Student: The target is ribosome maturation factor RimP from Chitinophagaceae: MTIEEQLQRIEALTNGMLSNEPEYFLVSLRIKPTNNVKVYLDGDNGLSIEKCVYFNRKLYKLIDENGFFPPGEFSLEVSSPGVEEPLKMHRQYSKNIGRLVEVIFTDGTKKEGKLVQATDQDIIIEEMTGKGKKAVTQKVIIPFNNIKTTTVQIQF

The starting design is a 65-residue minibinder: MPQEVIDTLYGGIQFMEDNPNIDLLEEGLELSDKLMRLFKKHGVSEKDQDKVMDYFLSKLKELSQ

Predicted structure:
């Protein structure tokens, strides 16, 4: 079984597991040497530590039962993405409405603004240009097809 | 319930309570792994496994707030 087949099958198991937990979703999945499976999940209201451990146990049993690896010859880590990780899923945009984001466009340019809306086709950010009294806030509609990455920004 | 499971559960929780600066997710995953191995070793029923895990997860929730 190839790595790509293992990824696809583990992804299917993960989504099957989450089918009864509709507020949670798979963000990404990786297999590192030696059979180190890393699963990144998120939730509409976040992902708590106890939920990570809960999902880890359920998914471990599913992977082990399906025999994708020799018995006991894999490890599994379930966690949420860090704040600096790019947003990959539409549902991640929805949970970050109201936060400052940086959007890198497919042409390499970038804009920064408060995320105010996310639809199936685009996002809307409030971009501030200028400084002091002359700062201007405007809404910028950005189609997903124009987005290379979106990253939540920490304001100090 | 096998004494080894009980000792591992309570010992693991006590360690996390006594060490508030640790990576709670990492320690929680380690304890979960140890418990799963003991469940298999002692042939612990799914019903009894769920009881242990429900208690463990409720304690993790308390420690993470």
């Amino acid at each position: 079984m190839t790595i790509e087949e293992q990824l696809q099958r583990i992804e299917a198991l993960t989504n099957g597991m989450l089918s009864n937990e509709p507020e949670y979703f798979l963000v990404s999945l990786r297999i590192k040497p030696t059979n180190n499976v890393k699963v990144y999940l998120d939730g509409d209201n976040g992902l708590s530590i106890e939920k990570c451990v809960y999902f880890n146990r359920k998914l471990y049993k599913l992977i082990d039962e399906n025999g994708f690896f020799p018995p006991g010859e894999f490890s599994l880590e379930v966690s949420s993405p860090g704040v600096e990780e790019p947003l990959k899923m539409h549902r991640q945009y929805s949970k970050n409405i109201g936060r400052l984001v940086e959007v890198i466009f497919t042409d390499g340019t970038k804009k920064e603004g408060k995320l105010v809306q996310a639809t199936d086709q685009d996002i809307i950010i409030e971009e501030m240009t200028g400084k002091g009294k002359k700062a201007v806030t405007q809404k910028v509609i950005i189609p997903f097809n124009n987005i290379k990455t979106t990253t939540v920004q920490i304001q100090f | 319930m096998p004494q080894e499971v009980i000792d591992t559960l309570y010992g693991g929780i006590q360690f996390m309570e006594d060490n508030p600066n640790i990576d709670l997710l990492e320690e929680g995953l380690e304890l979960s792994d140890k418990l799963m191995r003991l469940f298999k070793k002692h042939g612990v029923s799914e019903k009894d496994q769920d009881k242990v895990m429900d208690y463990f997860l409720s304690k993790l929730k308390e420690l993470s707030q």

How does it sit?

Tutor: Its second and third helices lie against a target helix and neighbouring strand. Binder L24, L25, L29, F56, L57 and L60 cover the patch around target I49 and V53, while binder E46 and D50 pair with target K61 and R57, respectively. All structures and effects here come from comparing computed models, not from measurement.

Student: What should L29N with Q49E do to target engagement?

Tutor: Probably strengthen it greatly; this mutant becomes the current lead. In helix 2, L29 rested against target V53 and N56. Asparagine instead hydrogen-bonds to target N56 and the V78 backbone, and binder S32 and D33 also bond to N56. In helix 3, E49 replaces a hydrogen bond to target R57 with salt bridges to R57 and K61, while binder E46 loses its bridge. This mutant alone cannot divide the credit.

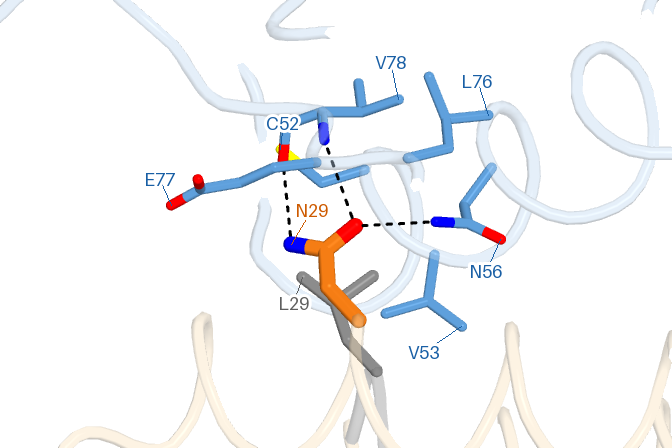
L29N near target N56, E77 and V78, with the old side chain gray, the new one orange and target residues blue. These views use one predicted model apiece and draw its polar contacts as dashes; a bond that most other predictions lack is treated as absent in the text.

Student: What is your verdict on M36W with D50W?

Tutor: Very unfavourable; predicted binding drops sharply. M36 in helix 2 lay against target R57, Y60 and K61, and D50 in helix 3 paired with R57. The mutant has no reliable placement, perhaps because the tryptophans crowd this area.

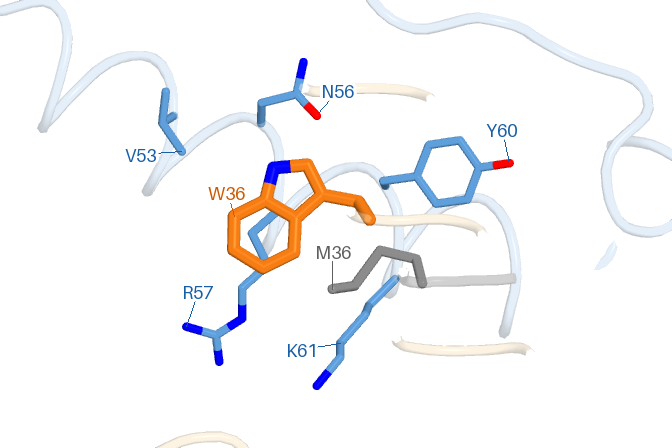
M36W near target R57, Y60 and K61.

Student: Would binding suffer with D33S?

Tutor: Yes, badly, in the model. From helix 2, D33 hydrogen-bonds to target N56 and the L76 backbone and touches Y60. Serine seems too short to reach them properly, and binder S32 and R37 lose hydrogen bonds too.

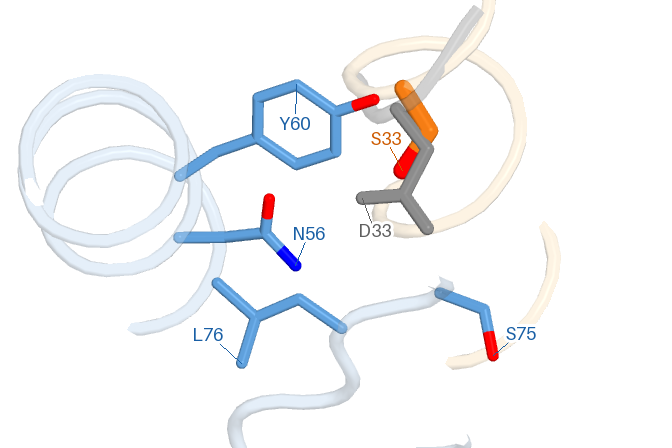
D33S near target N56, Y60 and L76.

Student: What follows from M53F?

Tutor: Probably stronger engagement, and it joins the current lead. Both side chains lean from helix 3 onto target R57, so the contacts don't explain the gain. An aromatic ring may simply fit better against arginine's flat, charged end.

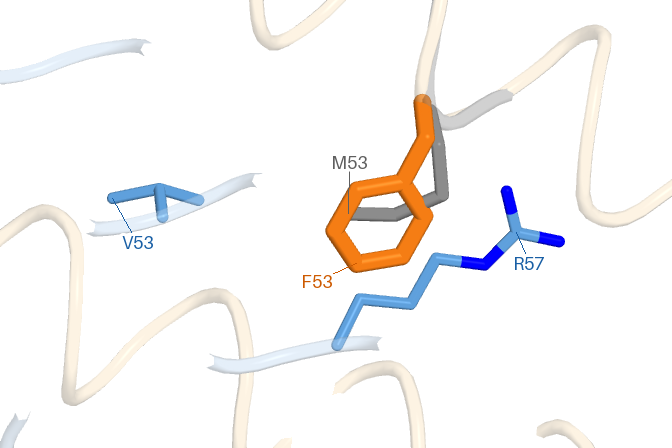
M53F near target V53 and R57.

Student: How do you judge R37N?

Tutor: Unfavourable; expected binding goes down. R37 extends from helix 2 to a target loop, touching G72 and hydrogen-bonding to the F74 backbone. Asparagine bonds to target Y60 instead, apparently poor compensation for losing that reach.

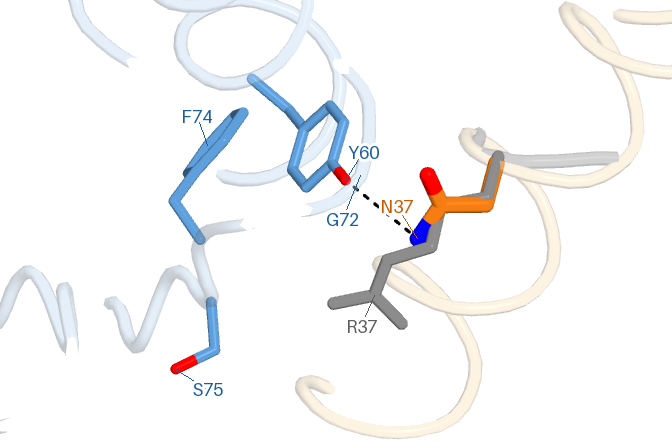
R37N near target Y60, G72 and F74.

Student: Would K40T hurt?

Tutor: Yes, the predicted loss is large. K40 in helix 2 forms a salt bridge with target D64, which short, neutral threonine hardly reaches. Binder R37 gains a bond to the target G72 backbone, but the charge pair seems to matter more.

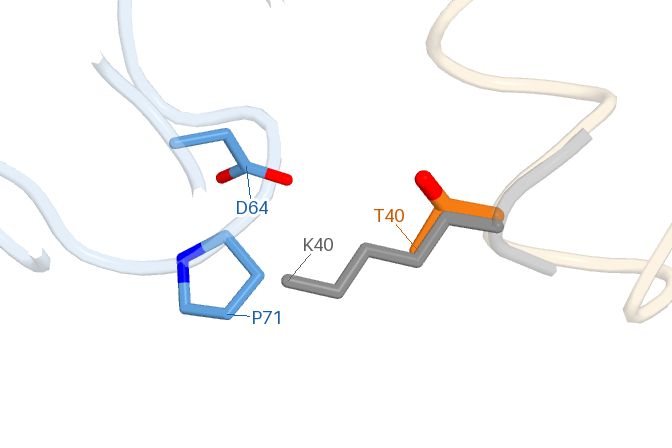
K40T near target D64 and P71.

Student: What would you predict for L24F with E49S?

Tutor: Probably weaker engagement. In helix 2, phenylalanine loses most of leucine's contact with target I49. S49 keeps a hydrogen bond to target R57 but cannot form the salt bridges to R57 and K61. Either edit could be responsible.

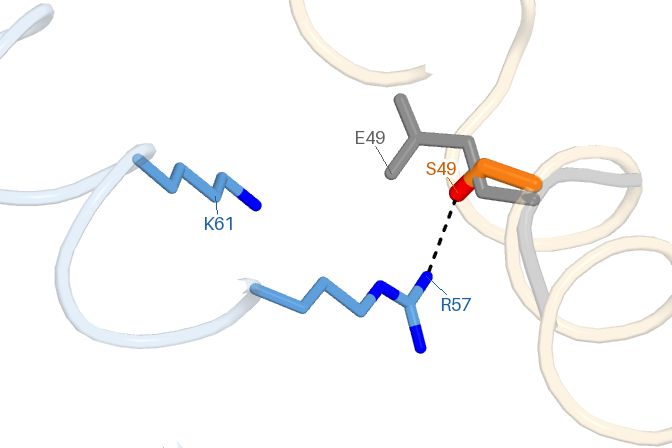
E49S near target R57 and K61.

Student: And the verdict on K40F with F53I?

Tutor: Strongly unfavourable for predicted binding. The edits remove the charge facing target D64 and the ring against target R57, and the model cannot settle on a pose. K40T suggests that losing the lysine contributes.

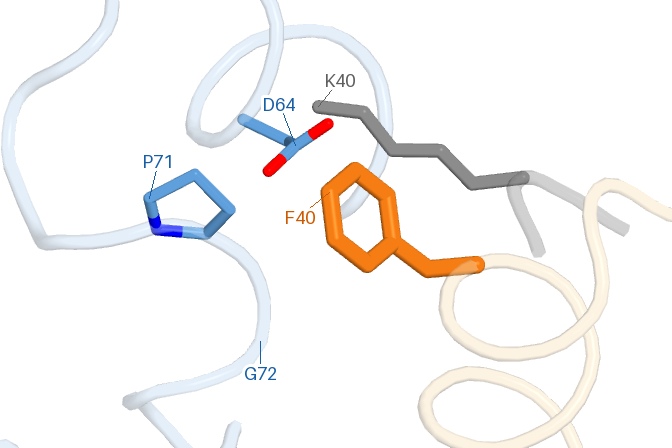
K40F near target D64, P71 and G72.

Student: Would N29Y with D33W cost binding?

Tutor: Yes, a great deal by prediction. Y29 keeps the bond to the target V78 backbone but only leans against N56. W33 bonds to target N56 yet loses Y60, S75 and L76, and binder S32 lets go of N56. The large rings plausibly disrupt a close polar fit.

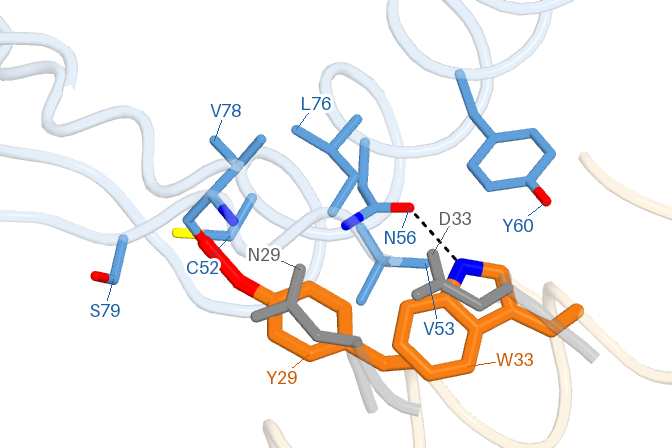
N29Y and D33W near target N56, Y60, L76 and V78.

Student: How should D50Q affect engagement?

Tutor: It probably weakens it. The salt bridge to target R57 becomes a neutral hydrogen bond. Binder E46 picks up a bridge to R57, but a negative charge at position 50 itself appears preferable.

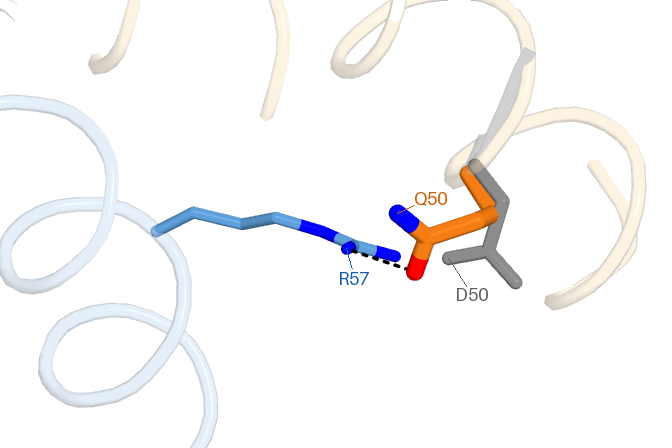
D50Q near target R57.

Student: How do you rate D33K?

Tutor: Unfavourable; modelled binding falls. Lysine makes no lasting target contact, and binder N29 loses its hold on target E77 and V78. A long, positive side chain seems ill suited to aspartate's place between target N56 and L76.

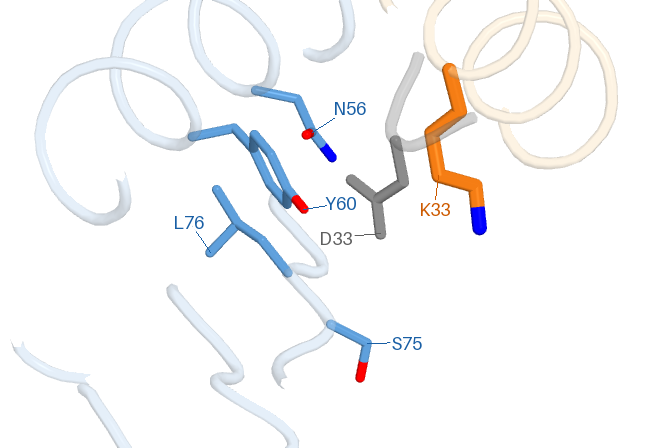
D33K near target N56, Y60 and L76.

Student: Would binding suffer from K40F with F56M?

Tutor: Yes, severely, the model suggests. The bridge to target D64 goes, as does the helix 3 ring against target V53, and no dependable pose emerges. Every mutant so far lacking K40 fares much worse, though F56M's share is unknown.

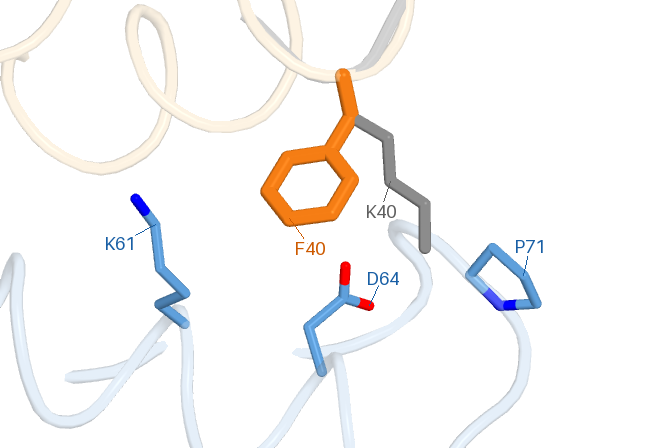
K40F, laid onto the current lead's pose, near target K61, D64 and P71.

Student: What do you expect from D33N?

Tutor: Probably stronger engagement, so it enters the current lead. Asparagine keeps the hydrogen bonds to target N56 and the L76 backbone and still touches Y60, though no longer S75. No new contact explains the gain. A neutral amide of similar size may be easier to bury than a charge.

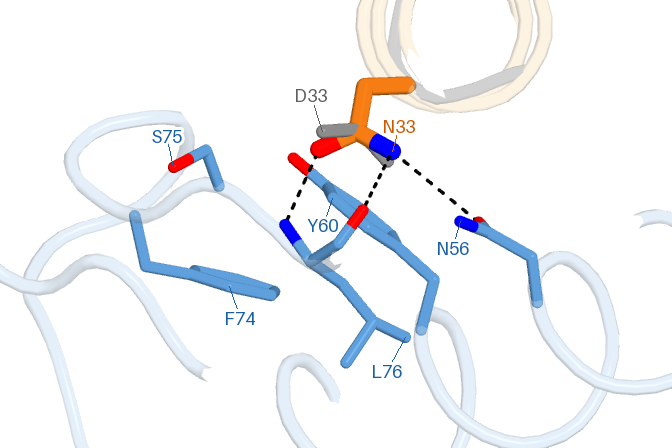
D33N near target N56, Y60, S75 and L76.

Student: What is the verdict on N33E?

Tutor: Very unfavourable; computed binding falls steeply. Glutamate loses both hydrogen bonds and merely grazes target L76, while binder S32 loses target N56. Since aspartate made those bonds with the same charge, the extra length is the likely problem.

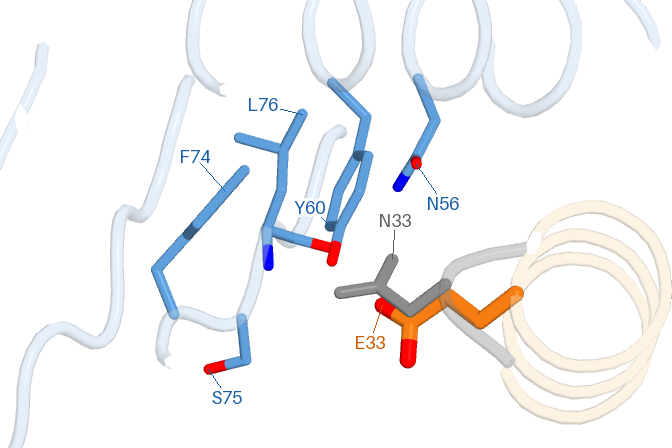
N33E near target N56, Y60 and L76.

Student: Would E49Q harm binding?

Tutor: No, it is predicted to hold about steady, and the current lead keeps E49. Glutamine hydrogen-bonds to target R57, while binder E46 takes over the salt bridges to R57 and K61. Since this reverses Q49E at little cost, L29N probably supplied most of the first mutant's gain.

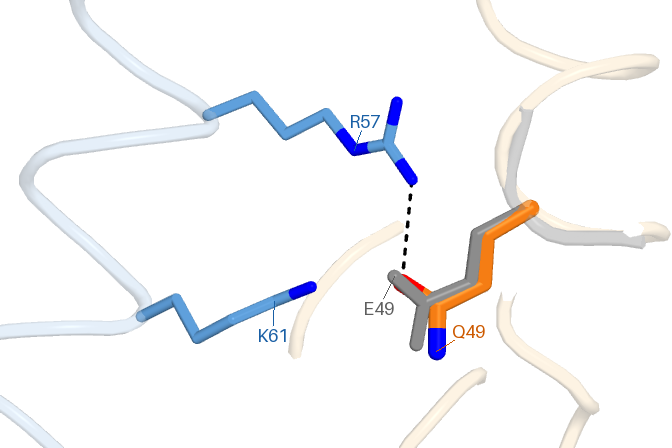
E49Q near target R57 and K61.

Student: What would D50L with L57F do?

Tutor: Probably weaken engagement. Uncharged L50 scarcely meets target R57, although binder E46 again steps in. In helix 3, F57 keeps leucine's contacts with target V53 and Y54 but loses E50. The result echoes D50Q, but L57F may contribute.

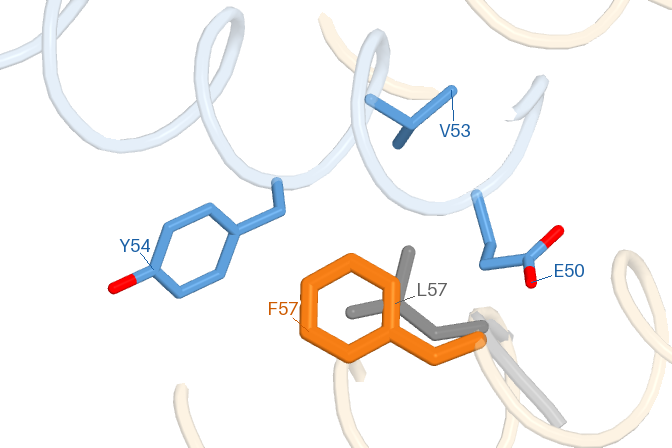
L57F near target E50, V53 and Y54.

Student: How would you judge F56W?

Tutor: Unfavourable; predicted binding declines. Either ring sits against target V53, so the contacts leave this unexplained. Tryptophan may be too bulky here.

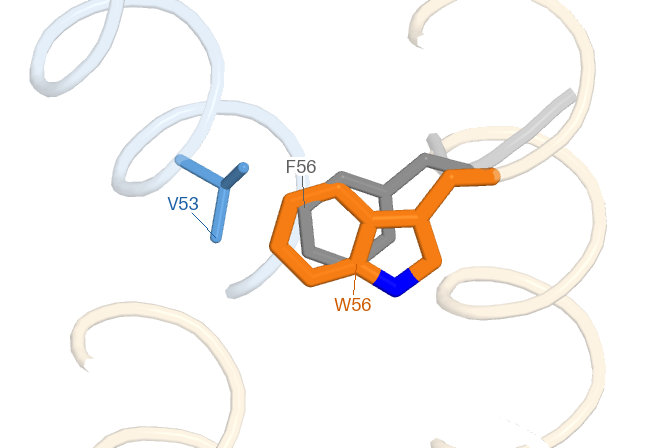
F56W near target V53.

Student: Which design is best overall?

Tutor: The one carrying L29N, D33N, Q49E and M53F, with a confidently modelled interface and far better predicted binding than the start: MPQEVIDTLYGGIQFMEDNPNIDLLEEGNELSNKLMRLFKKHGVSEKDEDKVFDYFLSKLKELSQ

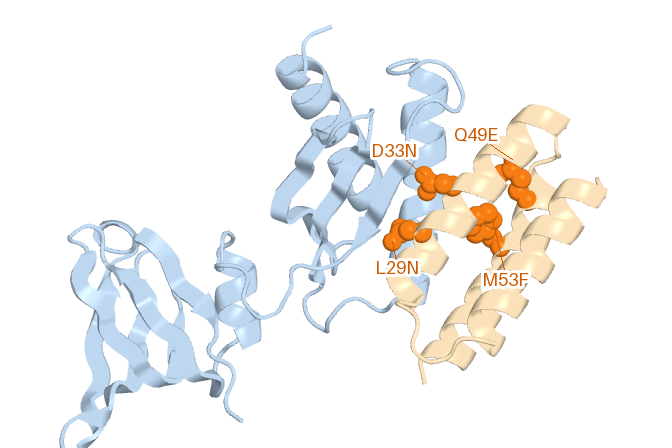
The final complex, with the target pale blue, the binder pale orange and side chains that differ from the start as orange spheres.

Student: So what does this target want from a binder?

Tutor: The predictions favor compact polar side chains around target N56 and the backbone of L76 and V78: asparagine at binder positions 29 and 33, supported by S32. At 33, aspartate comes second, while shorter, longer and bulkier replacements all do worse.

They also favor complementary charges, with binder K40 facing target D64 and binder D50 facing target R57, plus the long R37 reaching the target loop. Position 49 accepts glutamate or glutamine, apparently because binder E46 can compensate.

For packing, they favor phenylalanine at binder 53 against target R57, and at 56 against target V53. Binder L24, L25, L57 and L60 cover the patch around target I49 and V53, and binder M36 lies against target Y60, though none of these was changed alone. Avoid removing the charges at binder 40 and 50, and be wary of tryptophan: every mutant introducing it is predicted to bind worse.